Client: A serine sits between two aspartates at the start of a helix in my target, a bacterial carrier domain-containing protein. What does an antibody Fv need at that site?

The target is: MSTNDIREAILRALRRIAPEADPASIDPARPLREQVDLDSVDFLNFLIGVHQELGVEVPEEDYPQVATLAGCVAYVEARMPAAG

The starting design is: VH: QVQLVQSGAEVKKPGASVKVSCKAFGYTSTFYLIHWVRQAPGQGLEWVGWIYFLAPIKRYAQKFQGRVTMTRDTSISTAYMELSRLRSDDTAVYYCARQVTLGGVRSYSWGQGTMVTVSS VL: DIQMTQSPSSVSASVGDRVTIACQASQYIDSDLNWYQQRPGKAPQLLIYKASSLQSGVPSRFSGSGSGTDFTLTINSLQPEDFATYYCQQYKDLTYTFGGGTKLEIK

The predicted pose of the binder on its target:
Amino acid sequence: MSTNDIREAILRALRRIAPEADPASIDPARPLREQVDLDSVDFLNFLIGVHQELGVEVPEEDYPQVATLAGCVAYVEARMPAAG
Amino acid sequence: QVQLVQSGAEVKKPGASVKVSCKAFGYTSTFYLIHWVRQAPGQGLEWVGWIYFLAPIKRYAQKFQGRVTMTRDTSISTAYMELSRLRSDDTAVYYCARQVTLGGVRSYSWGQGTMVTVSS
Amino acid sequence: DIQMTQSPSSVSASVGDRVTIACQASQYIDSDLNWYQQRPGKAPQLLIYKASSLQSGVPSRFSGSGSGTDFTLTINSLQPEDFATYYCQQYKDLTYTFGGGTKLEIK
């Protein structure tokens, strides 16, 4: 998958939890929780959605690495099942 | 409108184990946690842990690590909490609670509680 | 684990009064805080989530505020049915901790 394909899948998972989120308005370098009204429960459900879309599980100790959209994309790119 | 029904009261000896069930009735969504919360007589609420119902993801309060096991059977919409090596200070009402999040909206449903009495 | 200090432990107030209950976290928890009401002999009921979001069906006289470490529950114009114990609960990073509770007695 391309980086853009990964980003779009992550944004789909986000929209399922927060349908009001506007993908074009998200700053990829700022924490998602500062830009979208997500609490810790919403964030868990978001990451479960990422696993459903892309096959990448994020263990709790790695949550700081996925606080931003850019972090999520980088995390998934490094761990995609087909590319490694 | 989800209703949670818990198994009946239990009387146990110290050193035994107890397994409490929590069955959900009605519509269920795909995004929910089942919490276990206890309350000793005349005391406050204490979180025991949660289990995510659709995946084998769970979290226990540090106090209960090594003594509690949370499981679920998705085919019958039932969650379980097992507490081993019971002590008299484990005497409490044990509640299950279903926490749903759906697009930022929260829904909580509580079971009726299960009294567990540990006495010698 | 994050500790929650809730104050006061009890309060007496009259119908129509305004009551404020405080909860302090030992660490920054963003706005990951619930408020619960528990009537005697009943399971708790969620009043507020995300520090300030009112749960559906909860009267508007209940409100929550705060973020970070300091949070408050405010009950405006107390009603007789508001006799209960109130708990805060933090859930930062999905590890949950209740406060010690505040018993509200109505005169």
């Amino acid at each position: 998958m391309s980086t853009n394909d990964i980003r779009e899948a992550i944004l789909r998972a986000l929209r399922r939890i927060a349908p009001e989120a506007d993908p074009a308005s998200i700053d990829p370098a700022r924490p998602l929780r500062e830009q979208v009204d997500l609490d810790s429960v919403d964030f868990l459900n978001f990451l479960i959605g990422v696993h459903q879309e892309l096959g990448v599980e994020v263990p709790e100790e790695d949550y700081p690495q996925v606080a931003t959209l850019a972090g999520c994309v980088a995390y998934v790119e490094a761990r995609m099942p087909a590319a490694g | 409108q989800v209703q949670l029904v818990q198994s009946g009261a239990e009387v146990k000896k110290p050193g035994a184990s107890v397994k409490v069930s929590c069955k959900a009735f009605g519509y269920t969504s795909t995004f929910y946690l089942i919490h276990w919360v206890r309350q000793a007589p005349g005391q406050g609420l204490e979180w025991v842990g949660w289990i995510y119902f659709l995946a084998p993801i769970k979290r226990y309060a540090q106090k209960f690590q090594g003594r509690v096991t949370m499981t679920r059977d998705t085919s019958i919409s039932t969650a379980y909490m097992e507490l081993s090596r019971l002590r008299s200070d484990d005497t409490a009402v044990y509640y299950c609670a279903r926490q749903v999040t759906l697009g930022g909206v929260r829904s909580y449903s509580w079971g009726q509680g299960t009294m567990v009495t540990v006495s010698s | 684990d994050i500790q929650m200090t809730q104050s006061p432990s009890s309060v007496s107030a009259s119908v129509g009064d305004r009551v404020t209950i405080a909860c302090q976290a030992s660490q920054y928890i963003d706005s990951d805080l619930n408020w619960y009401q528990q009537r005697p002999g009943k399971a708790p009921q969620l009043l507020i989530y995300k520090a300030s979001s009112l749960q559906s069906g909860v009267p508007s006289r209940f409100s929550g505020s705060g973020s970070g470490t300091d949070f408050t529950l405010t009950i405006n114009s107390l009603q007789p049915e508001d006799f209960a114990t109130y708990y805060c609960q933090q859930y930062k990073d999905l590890t949950y901790t209740f406060g010690g509770g505040t018993k509200l007695e109505i005169k």

Consultant: The structures and binding effects I describe are presumably reasonable guesses from a prediction model, and none is measured. Your serine, Ser40, lies near acidic Asp37, Asp39 and Asp42, and its helix exposes hydrophobic Val41, Leu44 and Ile48. Numbering is sequential along each chain. Antibody residues carry VH or VL, and all others are the target's. Each step is compared with the parent, meaning the best design so far.

Client: What does the replacement VH R59K do?

Consultant: It is predicted to boost binding and is carried forward. In this CDR-H2 position, arginine and lysine both form a salt bridge with Glu60, so the contacts alone don't explain the preference.

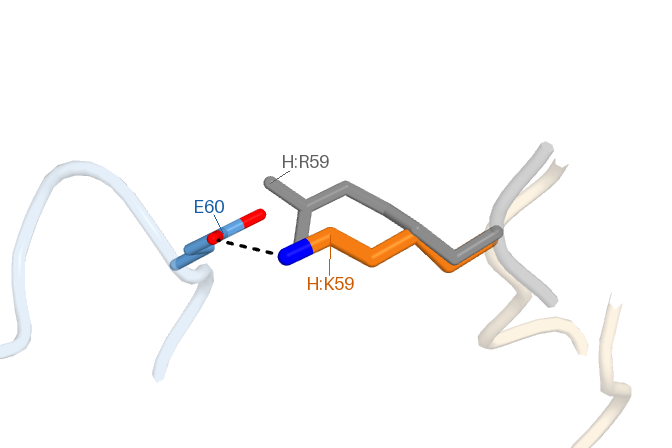
VH R59K is shown beside Glu60, with the old side chain gray, the new one orange and the target blue. In every panel, a dashed line is a polar contact in that particular model; the discussion ignores those that don't recur across predictions.

Client: And VL D32Y, in CDR-L1?

Consultant: That is predicted to diminish binding sharply, so the parent stays. The aspartate forms a salt bridge with Arg33 and hydrogen bonds to the backbone and side chain of Ser40, despite the like charge of nearby Asp39. The variant cannot be placed reliably, but a bulky, neutral ring presumably fails to reproduce that network.

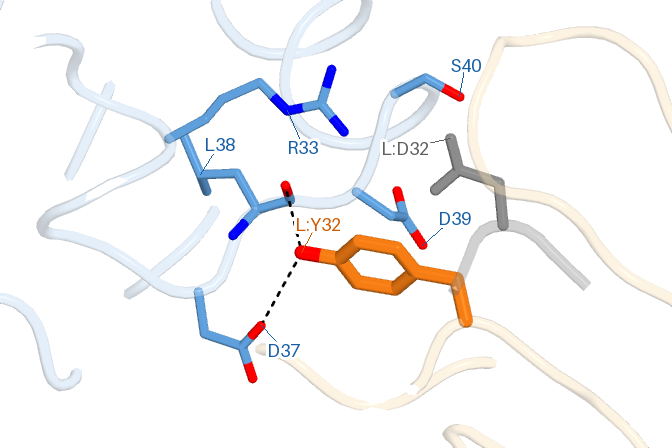
VL D32Y is shown with target Arg33, Asp39 and Ser40.

Client: What about VH F31Y and L33N with VL Y91D?

Consultant: Predicted binding is greatly diminished. In the parent, VH Phe31 rests against Ile48 and Gln52, and VH Leu33 against Leu44, while VL Tyr91 touches Val41 and hydrogen bonds to Asp39. No dependable arrangement emerges for the variant. Lost hydrophobic contact or an acid facing Asp39 could each be costly.

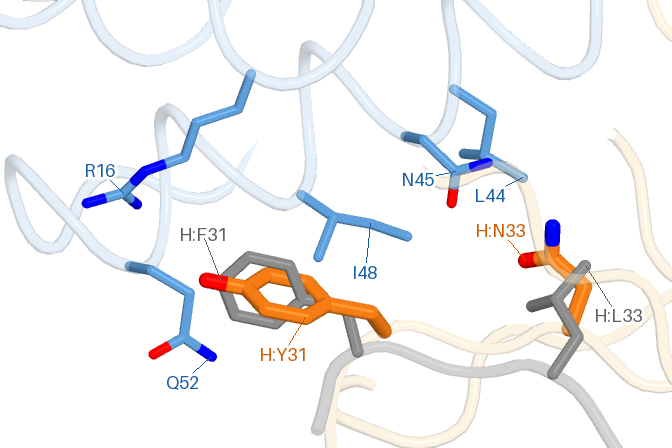
VH F31Y and L33N appear with target Leu44, Ile48 and Gln52.

Client: How does VH Y52V fare?

Consultant: Expected binding is about the same, and the parent is kept. Valine meets Ile48 as tyrosine does, so a smaller hydrophobic group may suffice for that contact. Elsewhere, VH Gly103 loses a backbone hydrogen bond with Arg16.

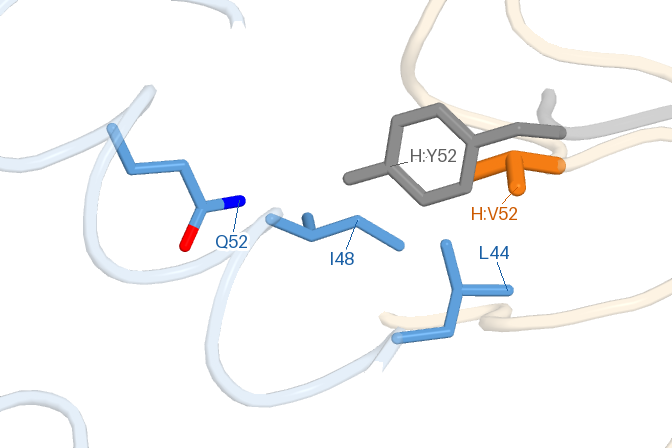
VH Y52V is drawn with target Leu44, Ile48 and Gln52.

Client: The next step combines VH P56R, T101S and Y108M.

Consultant: Together they are predicted to boost binding, and all three enter the parent. VH Thr101 in CDR-H3 hydrogen bonds to Asn45, whereas serine only grazes Asn45 and Val41. VH Tyr52 now bonds to Asn45 and reaches Leu44, while VH Gln99 eases off Val41. VH positions 56 and 108 make no lasting contact before or after. The loops may settle differently, but no single replacement can take the credit.

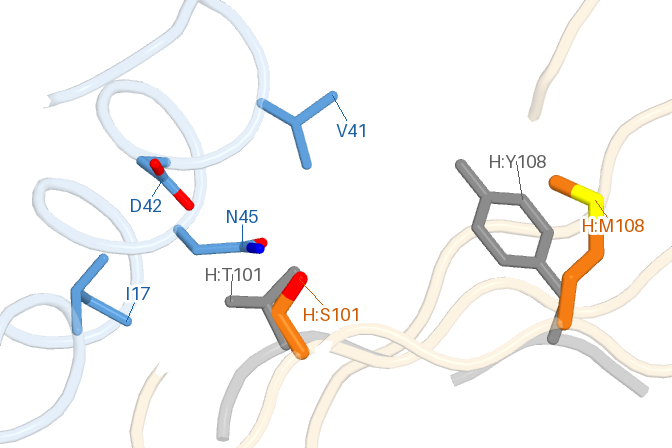
VH T101S and Y108M appear with target Val41, Asp42 and Asn45.

Client: What happens with VH G104V and VL Y91H?

Consultant: The pair is predicted to diminish binding. Valine gives up the glycine's faint contacts with Arg16, Ile17 and Pro19. Histidine still lies against Asp39 and gains hydrogen bonds to Ser40, but lacks the tyrosine's bond to Asp39 and its contact with Val41. VH Arg106 also leaves Val41, and VL Asp32 loses a bond to Ser40, so the exchange seems a poor one.

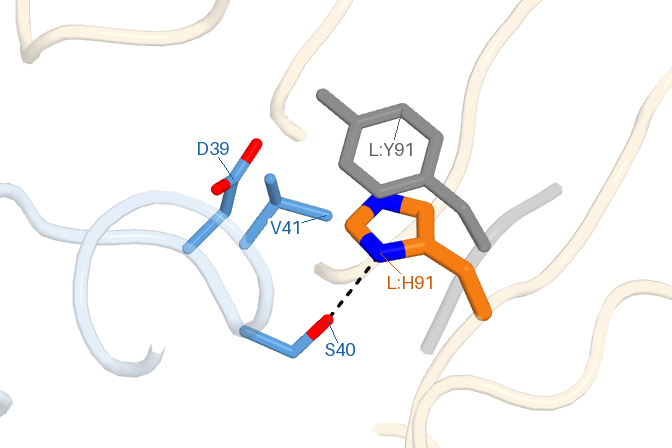
VL Y91H is shown with target Asp39, Ser40 and Val41.

Client: And VH Y52R and R106Y with VL K92L?

Consultant: Modelled binding diminishes steeply. VH Arg52 keeps Ile48 and pairs with Glu57, but lets go of Leu44 and Asn45. VH Tyr106 retains Val41, yet offers only a hydrogen bond to Asp39 where arginine forms salt bridges with Asp39 and Asp42. VL position 92 stays peripheral. Removing a positive charge from the acidic patch plausibly contributes.

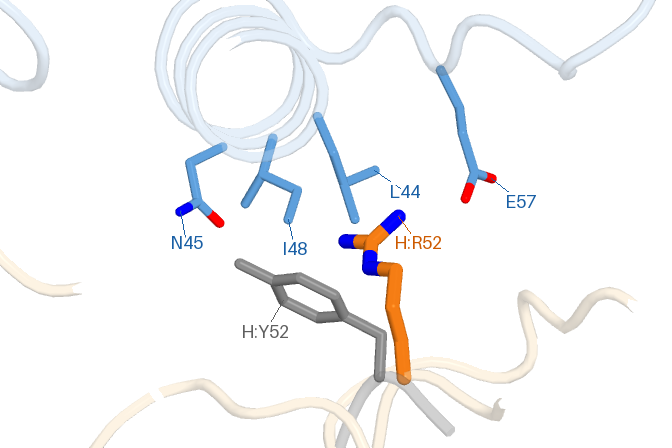
VH Y52R is drawn with target Leu44, Asn45, Ile48 and Glu57.

Client: What comes of VH F31Q with VL D93H and L94Y?

Consultant: They are predicted to diminish binding greatly. VH Gln31 keeps the phenylalanine's partners, Ile48 and Gln52. In CDR-L3, VL His93 loses the backbone hydrogen bond to Ser40, though VL Lys92 picks one up, and VL Tyr94 trades Val41 for Tyr63. The bridge from VL Asp32 to Arg33 also breaks, suggesting that the larger side chains shift the fit.

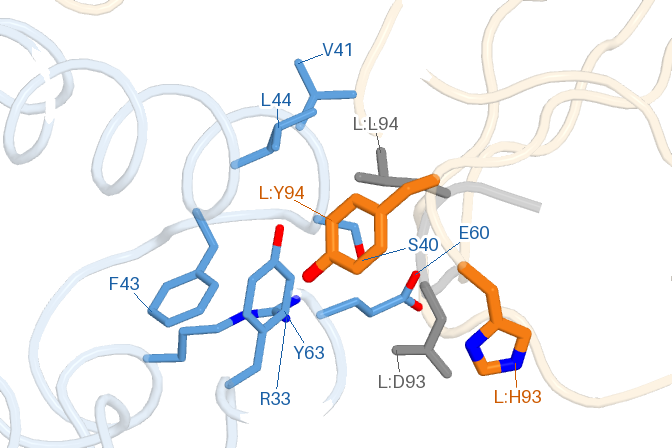
VL L94Y and D93H appear with target Ser40, Val41, Leu44, Glu60 and Tyr63.

Client: How about VH Q99D with VL K92I?

Consultant: Predicted binding hardly moves, and neither is kept. Old and new residues alike only brush Val41 and Ser40, respectively. VH Phe31 gains contact with Arg16, Asn45 and Gly49 while VH Arg106 loses its bridge to Asp42, and these effects may cancel.

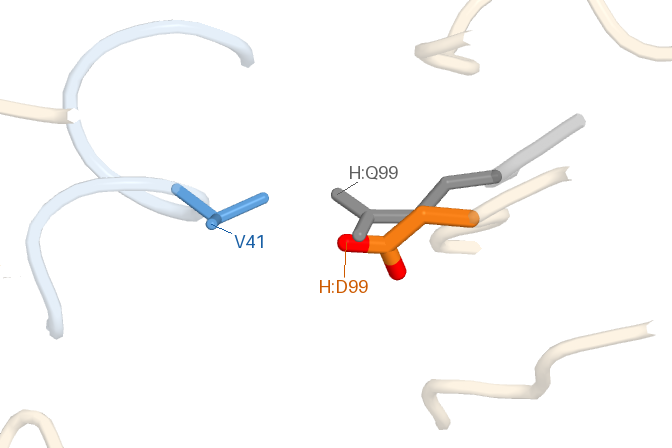
VH Q99D is shown beside target Val41.

Client: And VH I57L and K59H with VL D93N?

Consultant: This step is predicted to diminish binding. VH position 57 remains marginal, and VL Asn93 preserves the backbone bond to Ser40. The clearest loss is the salt bridge from VH Lys59 to Glu60, which a shorter, mostly neutral histidine probably cannot sustain, although that replacement isn't isolated.

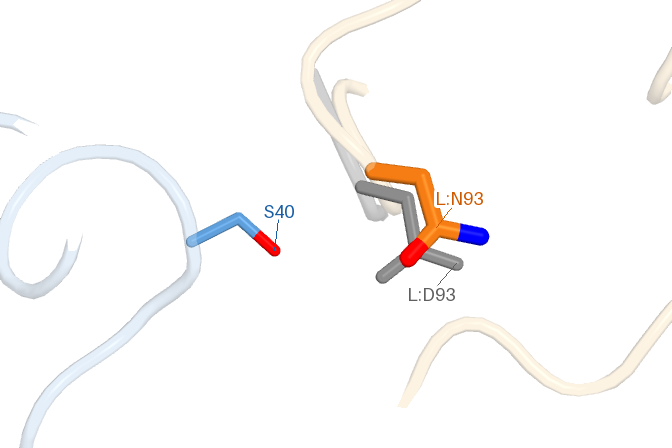
VL D93N is shown beside target Ser40.

Client: What do VH G103Y and R106F do in CDR-H3?

Consultant: Expected binding is much diminished. Tyrosine sits more fully against Arg16 and Pro19 than glycine does, but phenylalanine keeps none of the arginine's contacts with Asp39, Asp42 or Val41. An uncharged ring again looks ill suited to those acids.

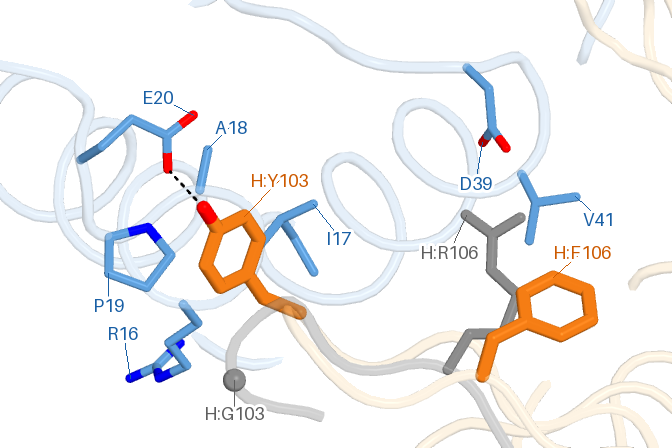
VH G103Y and R106F appear with target Arg16, Pro19, Asp39 and Val41.

Client: What if VH R56P restores the proline?

Consultant: Binding is predicted to stay level, so the parent keeps arginine. Neither residue holds on to the target. The earlier gain therefore probably comes from VH T101S, VH Y108M or both.

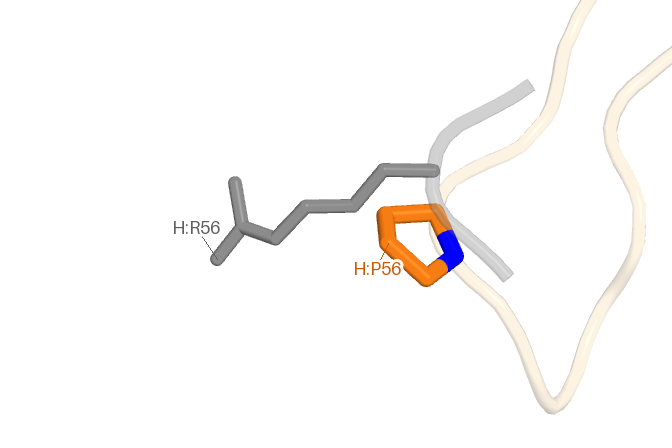
VH R56P is shown with no target residue close enough to draw.

Client: How do VH F31H, Y52I and Q99I fare?

Consultant: The set is predicted to diminish binding. VH His31 still meets Ile48 and Gln52. VH Ile52 covers Leu44 and Ile48 but has no hydroxyl for Asn45, and VH Ile99 loses the glutamine's slight contact with Val41. The missing hydrogen bond may matter, since valine's neutral result at VH position 52 comes from a parent without that bond.

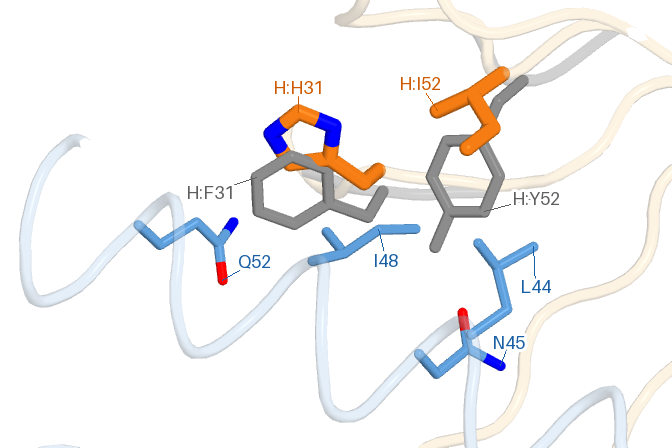
VH F31H and Y52I appear with target Leu44, Asn45, Ile48 and Gln52.

Client: And VH Y52T and G103I with VL D32A?

Consultant: Computed binding diminishes markedly. VH Thr52 keeps only Ile48. VL Ala32 abandons Arg33 and Ser40, and VL Asp93 loses its bond to Ser40 too. VH Ile103 gains a backbone bond with Arg16 and closer contact with Pro19, apparently too little to compensate.

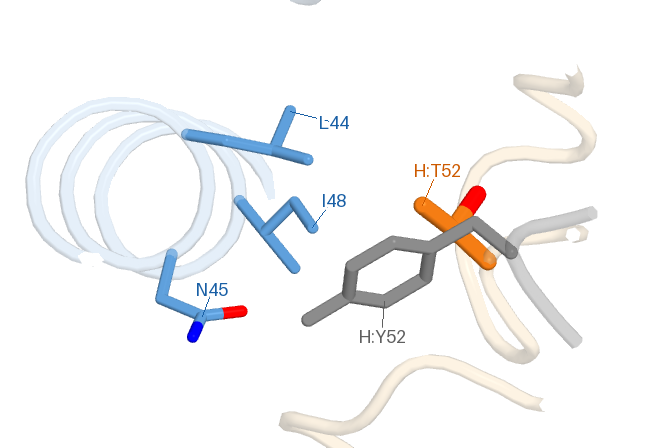
VH Y52T is drawn with target Leu44, Asn45 and Ile48.

Client: What about VL D32H with Y91L?

Consultant: That combination is predicted to diminish binding severely. Histidine bonds to Asp37 and leans on Asp39 instead of holding Arg33 and Ser40. Leucine still touches Asp39 and Val41 and adds backbone bonds to Ser40, but loses the hydrogen bond to Asp39. VH Tyr52 also moves from Leu44 and Asn45 toward His51. The new bonds seem poor substitutes for the old.

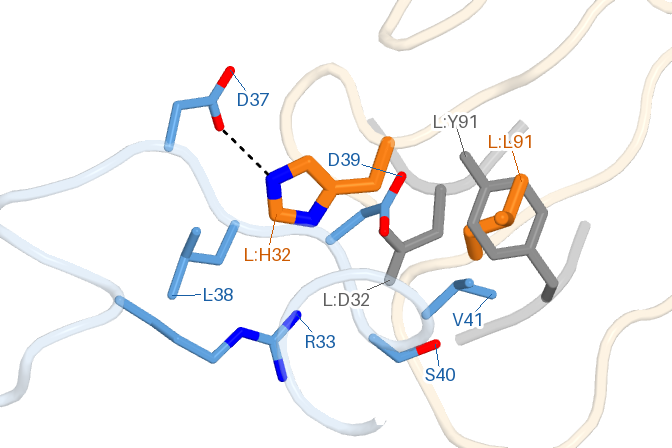
VL D32H and Y91L appear with target Arg33, Asp37, Asp39, Ser40 and Val41.

Client: What do VL S53R and T95W do?

Consultant: They are predicted to boost binding, and both are kept. VL Ser53 in CDR-L2 has no stable partner, whereas the long, positive arginine reaches Asp37 for a salt bridge. Neither residue at VL position 95 engages the target steadily, and VH Phe31 exchanges Gln52 for Asn45. The bridge is a plausible explanation, but the tryptophan could contribute indirectly.

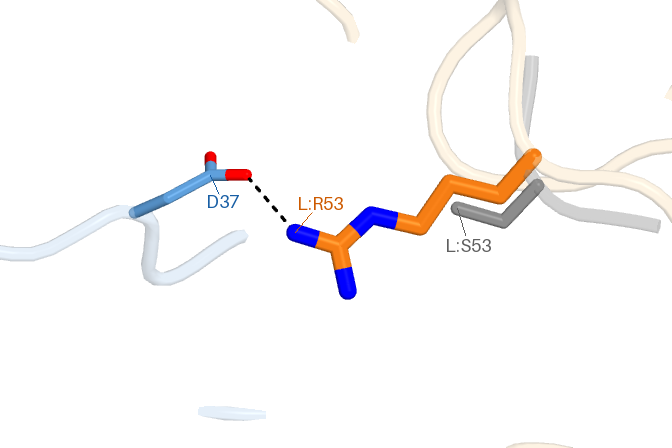
VL S53R is shown beside target Asp37.

Client: Which design is best overall?

Consultant: The one carrying VH P56R, R59K, T101S and Y108M with VL S53R and T95W. That set is predicted to boost binding greatly over the start, and the interface is modelled with confidence.

Its sequence is: VH: QVQLVQSGAEVKKPGASVKVSCKAFGYTSTFYLIHWVRQAPGQGLEWVGWIYFLARIKKYAQKFQGRVTMTRDTSISTAYMELSRLRSDDTAVYYCARQVSLGGVRSMSWGQGTMVTVSS VL: DIQMTQSPSSVSASVGDRVTIACQASQYIDSDLNWYQQRPGKAPQLLIYKASRLQSGVPSRFSGSGSGTDFTLTINSLQPEDFATYYCQQYKDLWYTFGGGTKLEIK

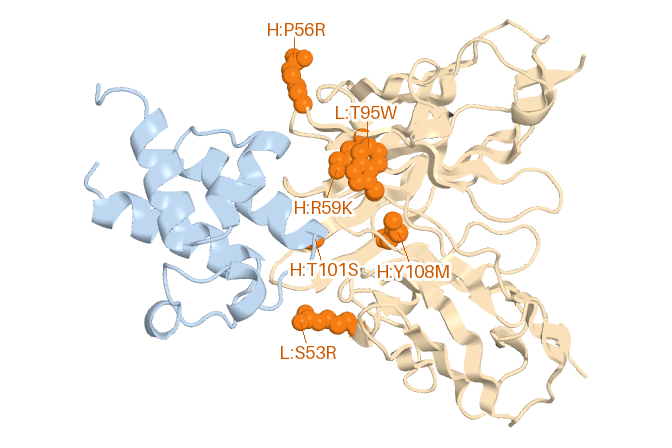
The whole complex shows the target in pale blue, the binder in pale orange and side chains differing from the start as orange spheres.

Client: So what does this target want from a binder?

Consultant: The predictions favor long, positive side chains facing its acids: VH Arg106 at Asp39 and Asp42, VL Lys50 at Asp42, VL Arg53 at Asp37 and VH Lys59 at Glu60. Around Ser40, they favor a small acid at VL position 32 that also pairs with Arg33, supported by the backbone of VL Asp93 and by VL Tyr91 bonding to Asp39.

Along the helix, they favor hydrophobic cover for Val41, Leu44 and Ile48, supplied by VL Leu94 and VH Phe31, Trp50, Tyr52 and Ile57, with hydroxyls from VH Tyr52 and VH Ser101 for Asn45.

They argue against tyrosine at VL position 32 most directly. From combined replacements, and so less certainly, they also discourage other losses of that acid, aromatic rings in place of VH Arg106, replacing VL Tyr91 and adding bulk at VL positions 93 and 94.